# Mutating a minibinder against an acyl-CoA thioesterase

The target is an acyl-CoA thioesterase from Thermoactinomycetaceae.

Target sequence: MDETKNITQLQVRYEETDQMGVVHHSKYAVWFEVGRTQMIRQLGYSYGDLEKRGILLPVVDLQCRFVSPARYEDQVQVITQVSEARGPKLAFSYEIRHAGDDTLIAKGSTVHLWVNADMKRINLKRVAPDVYDVVTGCLSDR

Starting binder sequence: GRYYDQEVRVGDGFEEQQKDIRERARELRREARERGDSEEEIAAKIQQMFNQALLEAFEAAARRFQ

A model of the two together, with the target as the first chain:
């Protein structure tokens, strides 16, 4: 019922772990991508829909804080929120937690720019007010 | 452990790299059009190129904490 968050559950796969069964830290960025893709779908869109309209959203900044390990066969939750939506800027915040005991595995953020096919920044409110309304509407205190 | 409670951040800065980003996108778009790709396919490839580059930078940086 909290429409400002998306919770996506994943099971850690063998391919995501090292010899000791611990998830490679690099995989958290892939999990962030899964989470934001699902968040965008929850808002009513997909990357494909936006691309057909000539609207792109490349990642320009990625941050991850590694708190505790995830291991092979763990069930984890990726919790995604829109943390900023202003002009050409869209930012997400992420938490990765164990599904069973809610232990924090990692925190992170990504910053994206709304751009056109020439990679020029656009003002989303002017170009796609429908998309603008949904992304700003999921901020808790806009 | 000692590899936890650490942070990695990667990015290209918004304003410092816009010109280079646009130049790379124009080159990719030109090549894709010569192949006959649709505008949708071109947009997807441009976006994938930049996202993948940032992901690879993150993977390299994160490796030092495993």
């Amino acid at each position: 019922m909290d429409e400002t968050k998306n919770i996506t559950q994943l099971q850690v796969r063998y391919e995501e772990t090292d010899q000791m069964g611990v998830v490679h830290h690099s995989k958290y960025a892939v999990w962030f991508e899964v989470g934001r893709t699902q968040m965008i779908r929850q808002l009513g869109y997909s990357y494909g829909d936006l691309e057909k309209r000539g609207i792109l959203l490349p990642v320009v900044d990625l941050q991850c804080r590694f708190v505790s390990p995830a291991r092979y066969e763990d069930q984890v939750q990726v919790i995604t929120q829109v943390s900023e939506a202003r002009g050409p800027k869209l930012a997400f915040s992420y938490e990765i937690r164990h599904a069973g005991d809610d232990t924090l595995i990692a925190k992170g953020s990504t910053v994206h720019l709304w751009v056109n096919a020439d990679m020029k920044r656009i003002n989303l409110k002017r170009v796609a007010p429908d998309v603008y309304d949904v992304v700003t509407g999921c901020l808790s205190d806009r | 452990g000692r590899y936890y409670d650490q942070e990695v951040r990667v990015g290209d800065g918004f304003e410092e790299q816009q010109k280079d980003i646009r130049e790379r996108a124009r080159e990719l778009r030109r090549e894709a059009r010569e192949r006959g790709d649709s505008e949708e396919e071109i947009a997807a490839k441009i976006q994938q190129m930049f996202n993948q580059a940032l992901l690879e930078a993150f993977e390299a940086a994160a490796r030092r904490f495993q």

All structures and binding effects described here are computed rather than measured.

## Y4->F, Q47->L, F58->L and F65->L

The binder's loop residue Y4 rests against target H25 and F66 through P69. On binder helix 2, Q47 hydrogen-bonds to target E51 and L57, F58 sits among target S26, A29, L62, C64 and F66, and F65 touches target F66.

Relative to the starting sequence, this candidate is predicted to bind far worse and is discarded. It cannot be placed reliably on the target. Leucine may underfill the space around binder position 58, although any of the mutations could contribute.

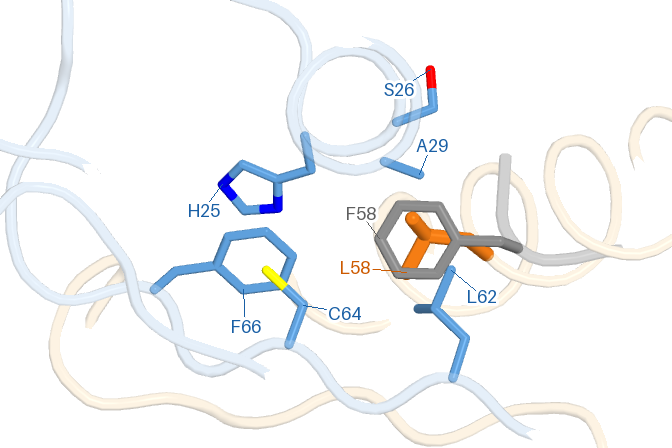
F58->L beside target H25, S26, A29, L62, C64 and F66, with the old side chain gray, the new one orange and target residues blue. These views use one predicted model apiece and draw its polar contacts as dashes; some don't hold up in repeat predictions, and the text doesn't count them.

## L54->W and L55->F

On helix 2, binder L54 lies against target V59, V60 and D61, while L55 grazes target A29 and V30.

When modeled, this aromatic pair appears to impair binding and is dropped. W54 keeps those neighbors and hydrogen-bonds to the target V59 backbone, and F55 meets target A29, V30 and E33. However, binder Q47 and N51 lose hydrogen bonds, suggesting that the added bulk disturbs the helix's fit.

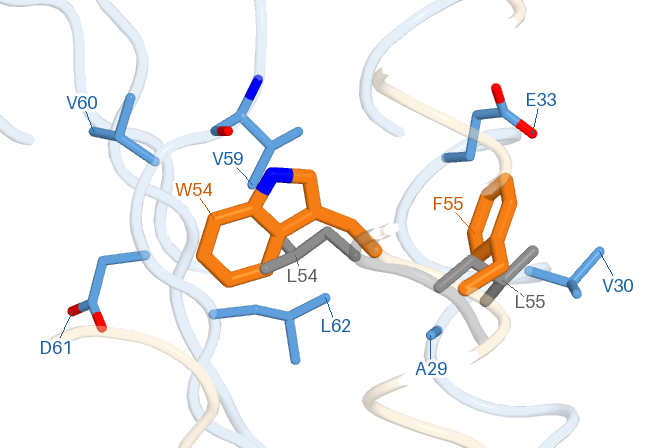
L54->W and L55->F with target A29, V30, E33 and V59 through L62.

## Q6->R, F14->Y, E40->K and F58->Q

Q6, on the binder's strand, pairs with the target F66 backbone. F14 on helix 1 touches target V60 and L113, E40 on helix 2 touches target K52, and F58 occupies the patch around target L62.

Predicted affinity decreases sharply, so the parent sequence stays. No dependable bound arrangement emerges. Placing polar glutamine in a largely nonpolar patch is one plausible cause.

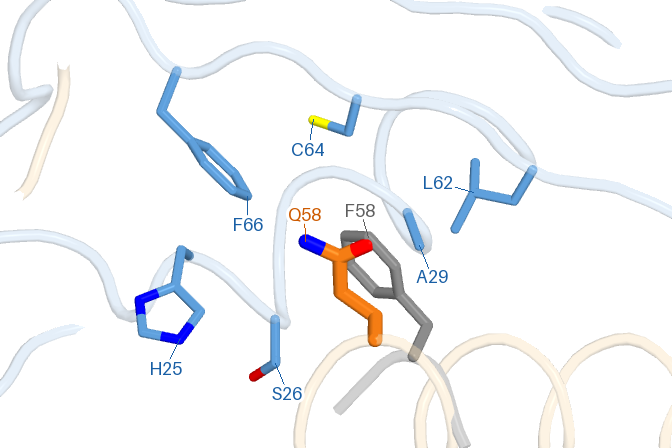
F58->Q with target H25, S26, A29, L62, C64 and F66.

## I21->P, L54->M, F58->M and F65->Y

Binder I21, on helix 1, touches target M119. Binder L54, F58 and F65 line the target stretch from V59 to F66.

Compared with the parent sequence, this candidate is expected to bind much more weakly and is set aside. Its position on the target is uncertain. Proline may disrupt helix 1, and flexible methionine may replace the F58 ring poorly.

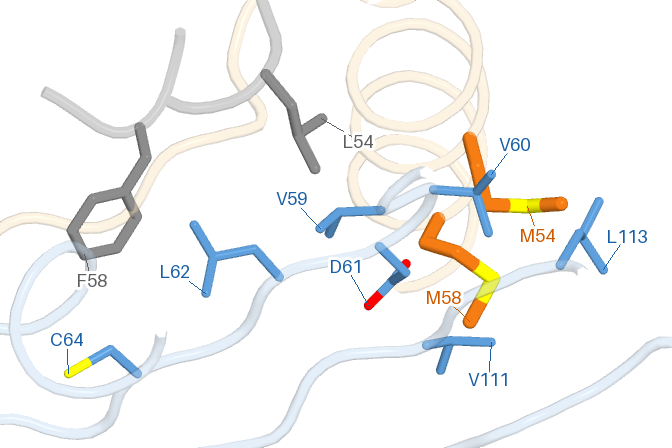
F58->M and L54->M laid onto the earlier design's pose, near target V59 through L62 and C64.

## Y3->I, R9->H, G11->K and A62->I

Binder loop residue Y3 brushes target H25. On the strand, R9 forms a salt bridge with target D61, and G11 hardly reaches target V60 and D61. A62 on helix 2 touches target H25.

In the model, these mutations appear to enhance binding, and the candidate becomes the parent sequence. I3 and I62 both cover target H25 and F66, with I62 also reaching target S26. H9 hydrogen-bonds to target D61, and K11 leans on it. Fuller packing may explain the gain, but no mutation is isolated.

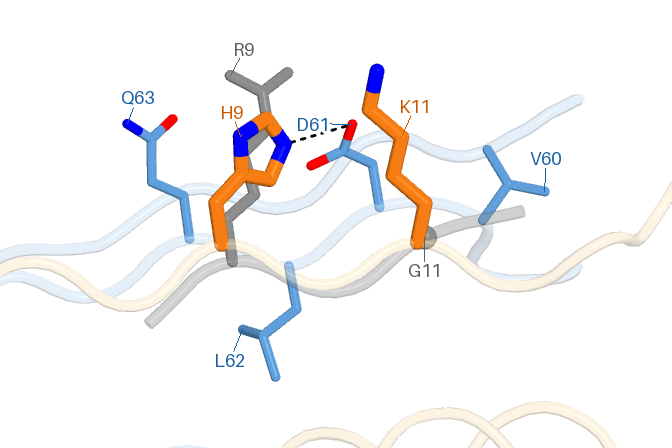
R9->H and G11->K with target V60, D61, L62 and Q63.

## I3->Y, Y4->V, E40->N and F58->I

Binder I3, Y4 and F58 surround target F66, and Y4 hydrogen-bonds to target H25. Binder E40 now makes a salt bridge with target R41 and a hydrogen bond with target S46.

Expected affinity falls far below that of the parent sequence, which is retained. With no trustworthy complex to inspect, we can only infer that valine and isoleucine lack the broad surfaces of the Y4 and F58 rings.

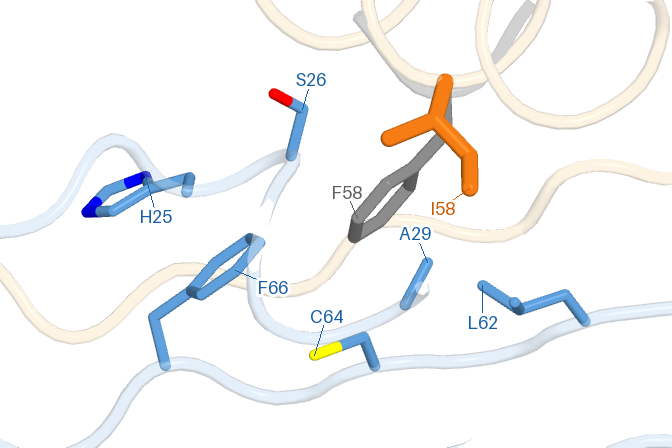
F58->I with target H25, S26, A29, L62, C64 and F66.

## I21->T, E40->I, I62->L and Q66->K

Binder I21 touches target M119, E40 engages target R41 and S46, and I62 covers target H25, S26 and F66. The binder's terminal Q66 skims target H25.

This candidate is predicted to bind worse than the parent sequence and is not kept. L62 preserves its neighbors, but T21 and K66 make no lasting contact, and I40 only brushes target E51. Lost packing at position 21 and lost polar bonds at position 40 are plausible costs.

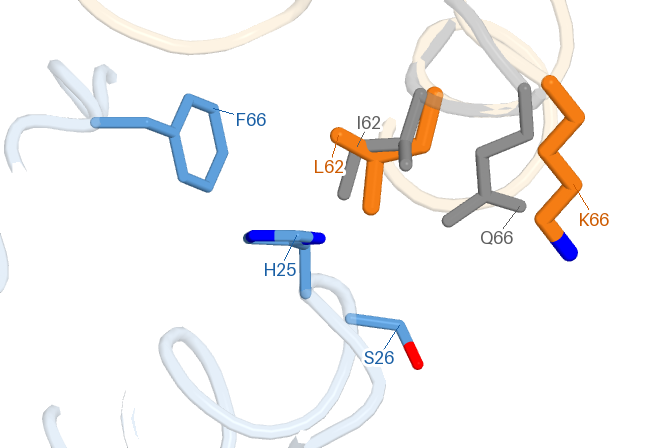
I62->L and Q66->K with target H25, S26 and F66.

## Q6->Y, F14->G, Q18->I and L55->Q

Binder Q6 pairs with target F66, and F14 nestles among target P58, V60, L113, V115 and M119. Q18 on helix 1 hydrogen-bonds to the target M119 backbone, while L55 lightly touches target S26, A29 and V30.

The modeled combination appears to weaken binding and is discarded. Y6 adds a hydrogen bond to target H25, Q55 adds one to target S26, and I18 meets target V60. G14 loses steady contact, and removing its ring likely outweighs these gains.

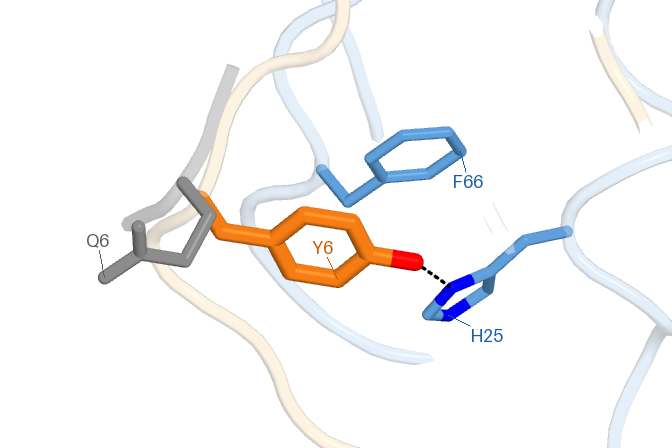
Q6->Y with target H25 and F66.

## D12->K and E40->R

Binder strand residue D12 pairs with the target V60 backbone, and E40 bonds to target R41 and S46.

Computed affinity decreases after these charge reversals, so the parent sequence stands. K12 keeps the backbone pairing, while R40 lies against target G48 and K52 instead. Arginine cannot replace an acidic partner for target R41, which may account for the decline.

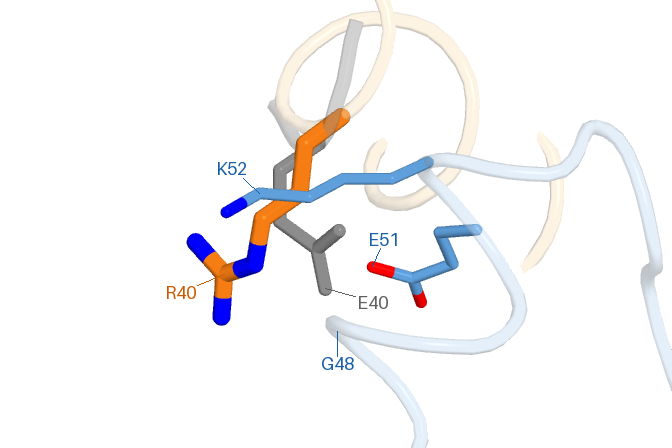
E40->R with target G48, E51 and K52, the old binder laid onto the new pose.

## V8->L, I21->E, F50->V and L54->M

Binder strand residue V8 pairs with target C64, and I21 touches target M119. On helix 2, F50 covers target L56, L57, P58 and M119, and L54 spans target V59 through L62.

Relative to the parent sequence, this candidate is expected to bind far worse and is dropped. L8 and M54 keep their partners, but E21 scarcely reaches target M119, and V50 loses target L56 and L57. Thinner nonpolar coverage here is a likely cause.

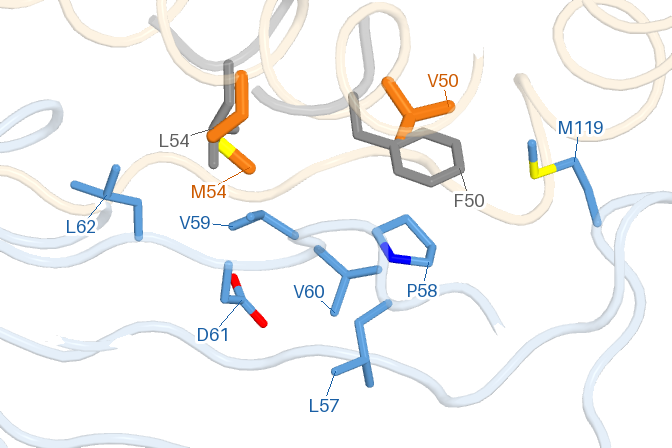
L54->M and F50->V with target L57 through L62 and M119.

## E7->D, A43->Y, I46->V and F50->S

Binder strand residue E7 hydrogen-bonds to target Q63. On helix 2, A43 touches target Y47 and E51, I46 grazes target L56, and F50 covers the patch around target P58.

As modeled, the mutations appear to impair binding, and none is kept. D7 forms a salt bridge with target R65, Y43 meets target E51, G54 and A117, and V46 touches target L56 and M119. Small, polar S50 makes only faint contact, again suggesting that the ring matters.

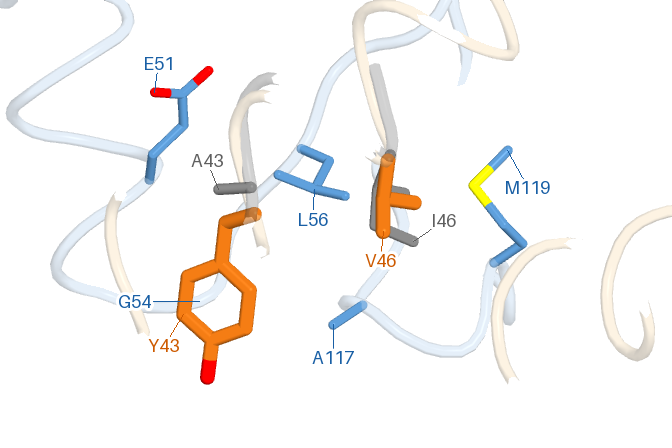
A43->Y and I46->V with target E51, G54, L56, A117 and M119, the old binder laid onto the new pose.

## H9->K, R26->K, A43->Y and L54->W

Binder H9 hydrogen-bonds to target D61, and R26 on helix 1 forms a salt bridge with target D118. A43 touches target Y47 and E51, and L54 spans target V59 through L62.

Predicted affinity drops, leaving the parent sequence in place. Y43 gains neighbors, including target L50 and L56, but K9 loses target D61, K26 loses target D118, and W54 loses target L62. The added aromatic surface apparently does not repay those losses.

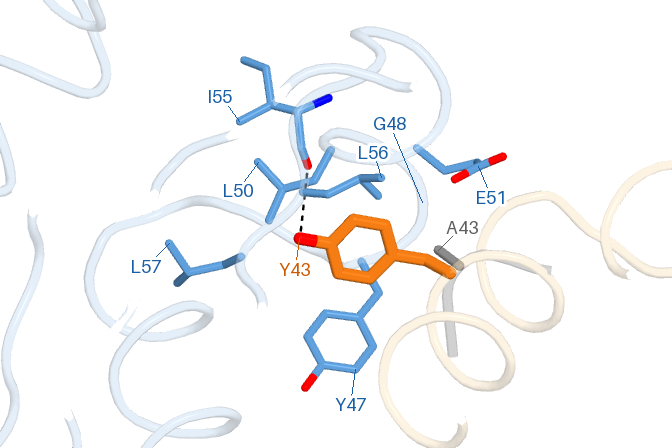
A43->Y with target Y47, L50, E51, I55 and L56.

## D5->G, D12->L, Q18->A and E39->D

Binder strand residues D5 and D12 make backbone hydrogen bonds with target F66 and V60, respectively. Q18 bonds to target M119, and E39 on helix 2 touches target K52.

This candidate is predicted to bind better than the parent sequence and replaces it. G5, L12 and D39 keep the same contacts, A18 nearly lets go of target M119, and binder L55 settles against target S26. These contacts do not clearly explain the gain.

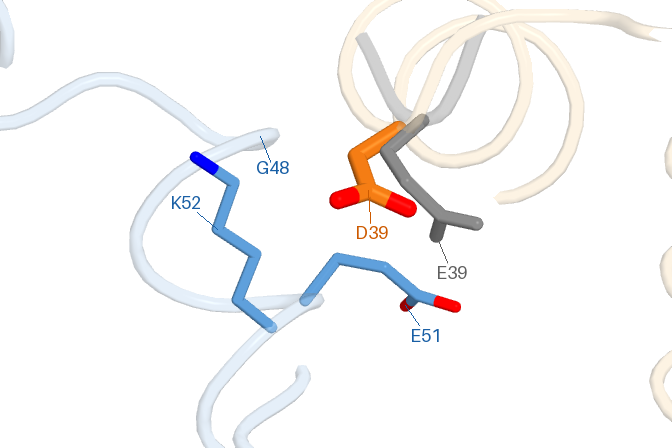
E39->D with target G48, E51 and K52.

## N51->D and I62->V

On helix 2, binder N51 hydrogen-bonds to target E33 and R36, and I62 covers target H25, S26 and F66.

The modeled pair appears to impair binding and is not carried forward. D51 shifts to target V59, and V62 retains only target H25. The shorter valine may leave a packing gap, although its effect cannot be separated from that of D51.

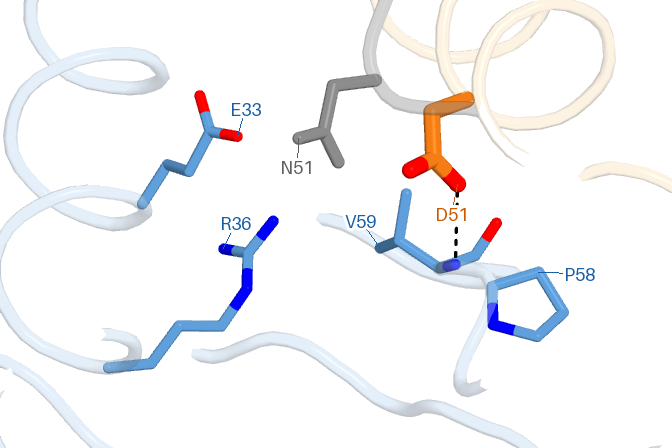
N51->D with target E33, R36, P58 and V59.

## L12->N and Q47->E

Binder L12 pairs with target V60. Q47 touches target Y47 and hydrogen-bonds to the target L57 backbone.

Affinity is expected to decrease, so the parent sequence remains. N12 adds a hydrogen bond to target V59, but E47 loses the bond to target L57. Unlike glutamine, glutamate has no side-chain hydrogen to donate, which may explain the loss.

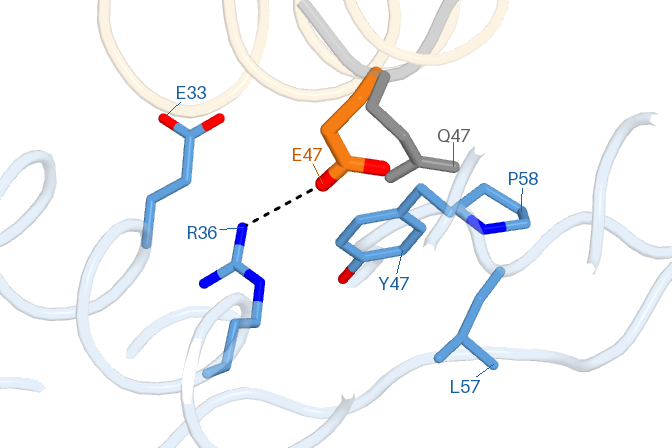
Q47->E with target E33, R36, Y47, L57 and P58.

## I21->F and L54->I

Binder I21 touches target M119, and L54 now contacts target V59 and L62.

Relative to the parent sequence, this candidate is expected to bind better, and both mutations are adopted. F21 stays on target M119, while I54 adds target D61 to its neighbors. Aromatic rings often pack well against methionine, and isoleucine may fit the target strand more closely. Either could supply the gain.

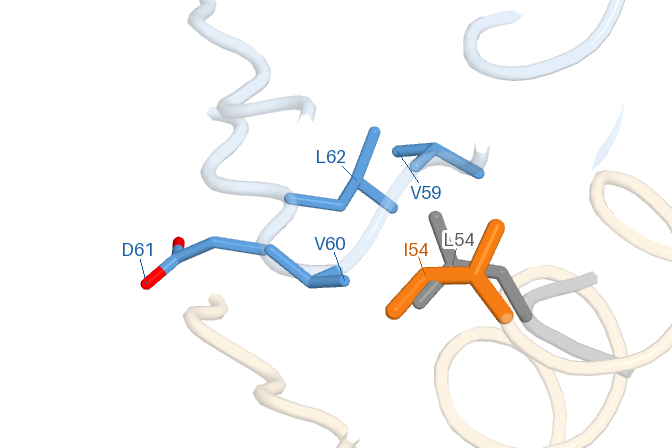
L54->I with target V59, V60, D61 and L62.

## Q6->H, K19->P, R22->V and N51->D

Binder Q6 pairs with target F66, and N51 bonds to target E33 and R36. On helix 1, K19 has no persistent target partner, and R22 hydrogen-bonds to the target D118 backbone.

In the model, these mutations appear to leave binding about the same, and the parent sequence is kept. H6 preserves the pairing, P19 remains without a partner, and V22 touches target D118 and M119. D51 forms a salt bridge with target R36 but sits near negatively charged target E33, so attraction and repulsion may offset each other.

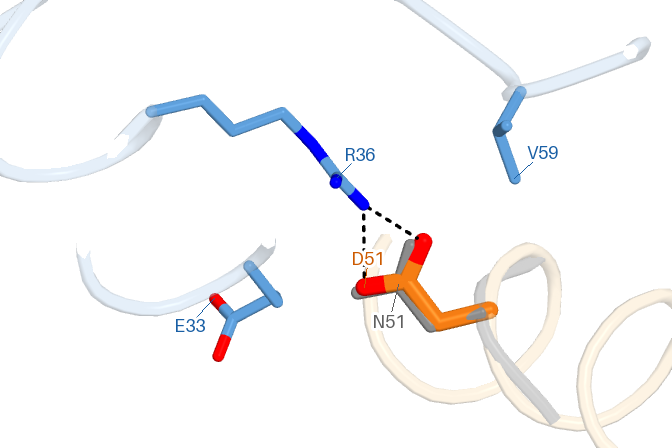
N51->D with target E33, R36 and V59.

## The resulting design

The best design carries Y3->I, D5->G, R9->H, G11->K, D12->L, Q18->A, I21->F, E39->D, L54->I and A62->I. It is predicted to bind far better than the start, with a confidently modeled interface.

Final binder sequence: GRIYGQEVHVKLGFEEQAKDFRERARELRREARERGDSDEEIAAKIQQMFNQAILEAFEAAIRRFQ

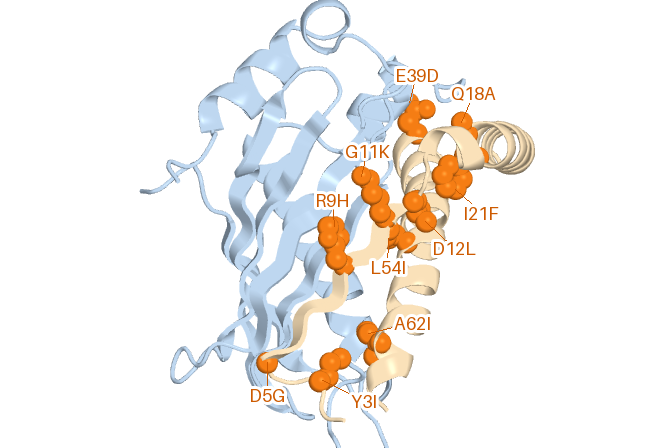
The final complex, with the target pale blue, the binder pale orange and side chains that differ from the start as orange spheres.

## What this target wants from a binder

The predictions favor a binder strand, positions 5 through 12, that pairs its backbone with target V60, L62, C64 and F66. Several side chains can vary without breaking this pairing.

Beside the strand, they favor well-fitted nonpolar groups. Binder I3, Y4, F58 and I62 gather around target F66, while binder F14, F21 and F50 surround target M119. Isoleucine appears to suit binder positions 54 and 62.

The favored polar partners are binder H9 for target D61, R26 for target D118, an acidic residue at 40 for target R41, and amides at 47 and 51 for the target L57 backbone and the target E33 and R36 pair, respectively.

Because mutations always come in groups here, single-position lessons remain inferences. With that caution, the predictions argue against replacing the rings at binder positions 14, 50 and 58, making position 21 polar, putting tryptophan at 54, removing the acid at 40, or introducing one at 47.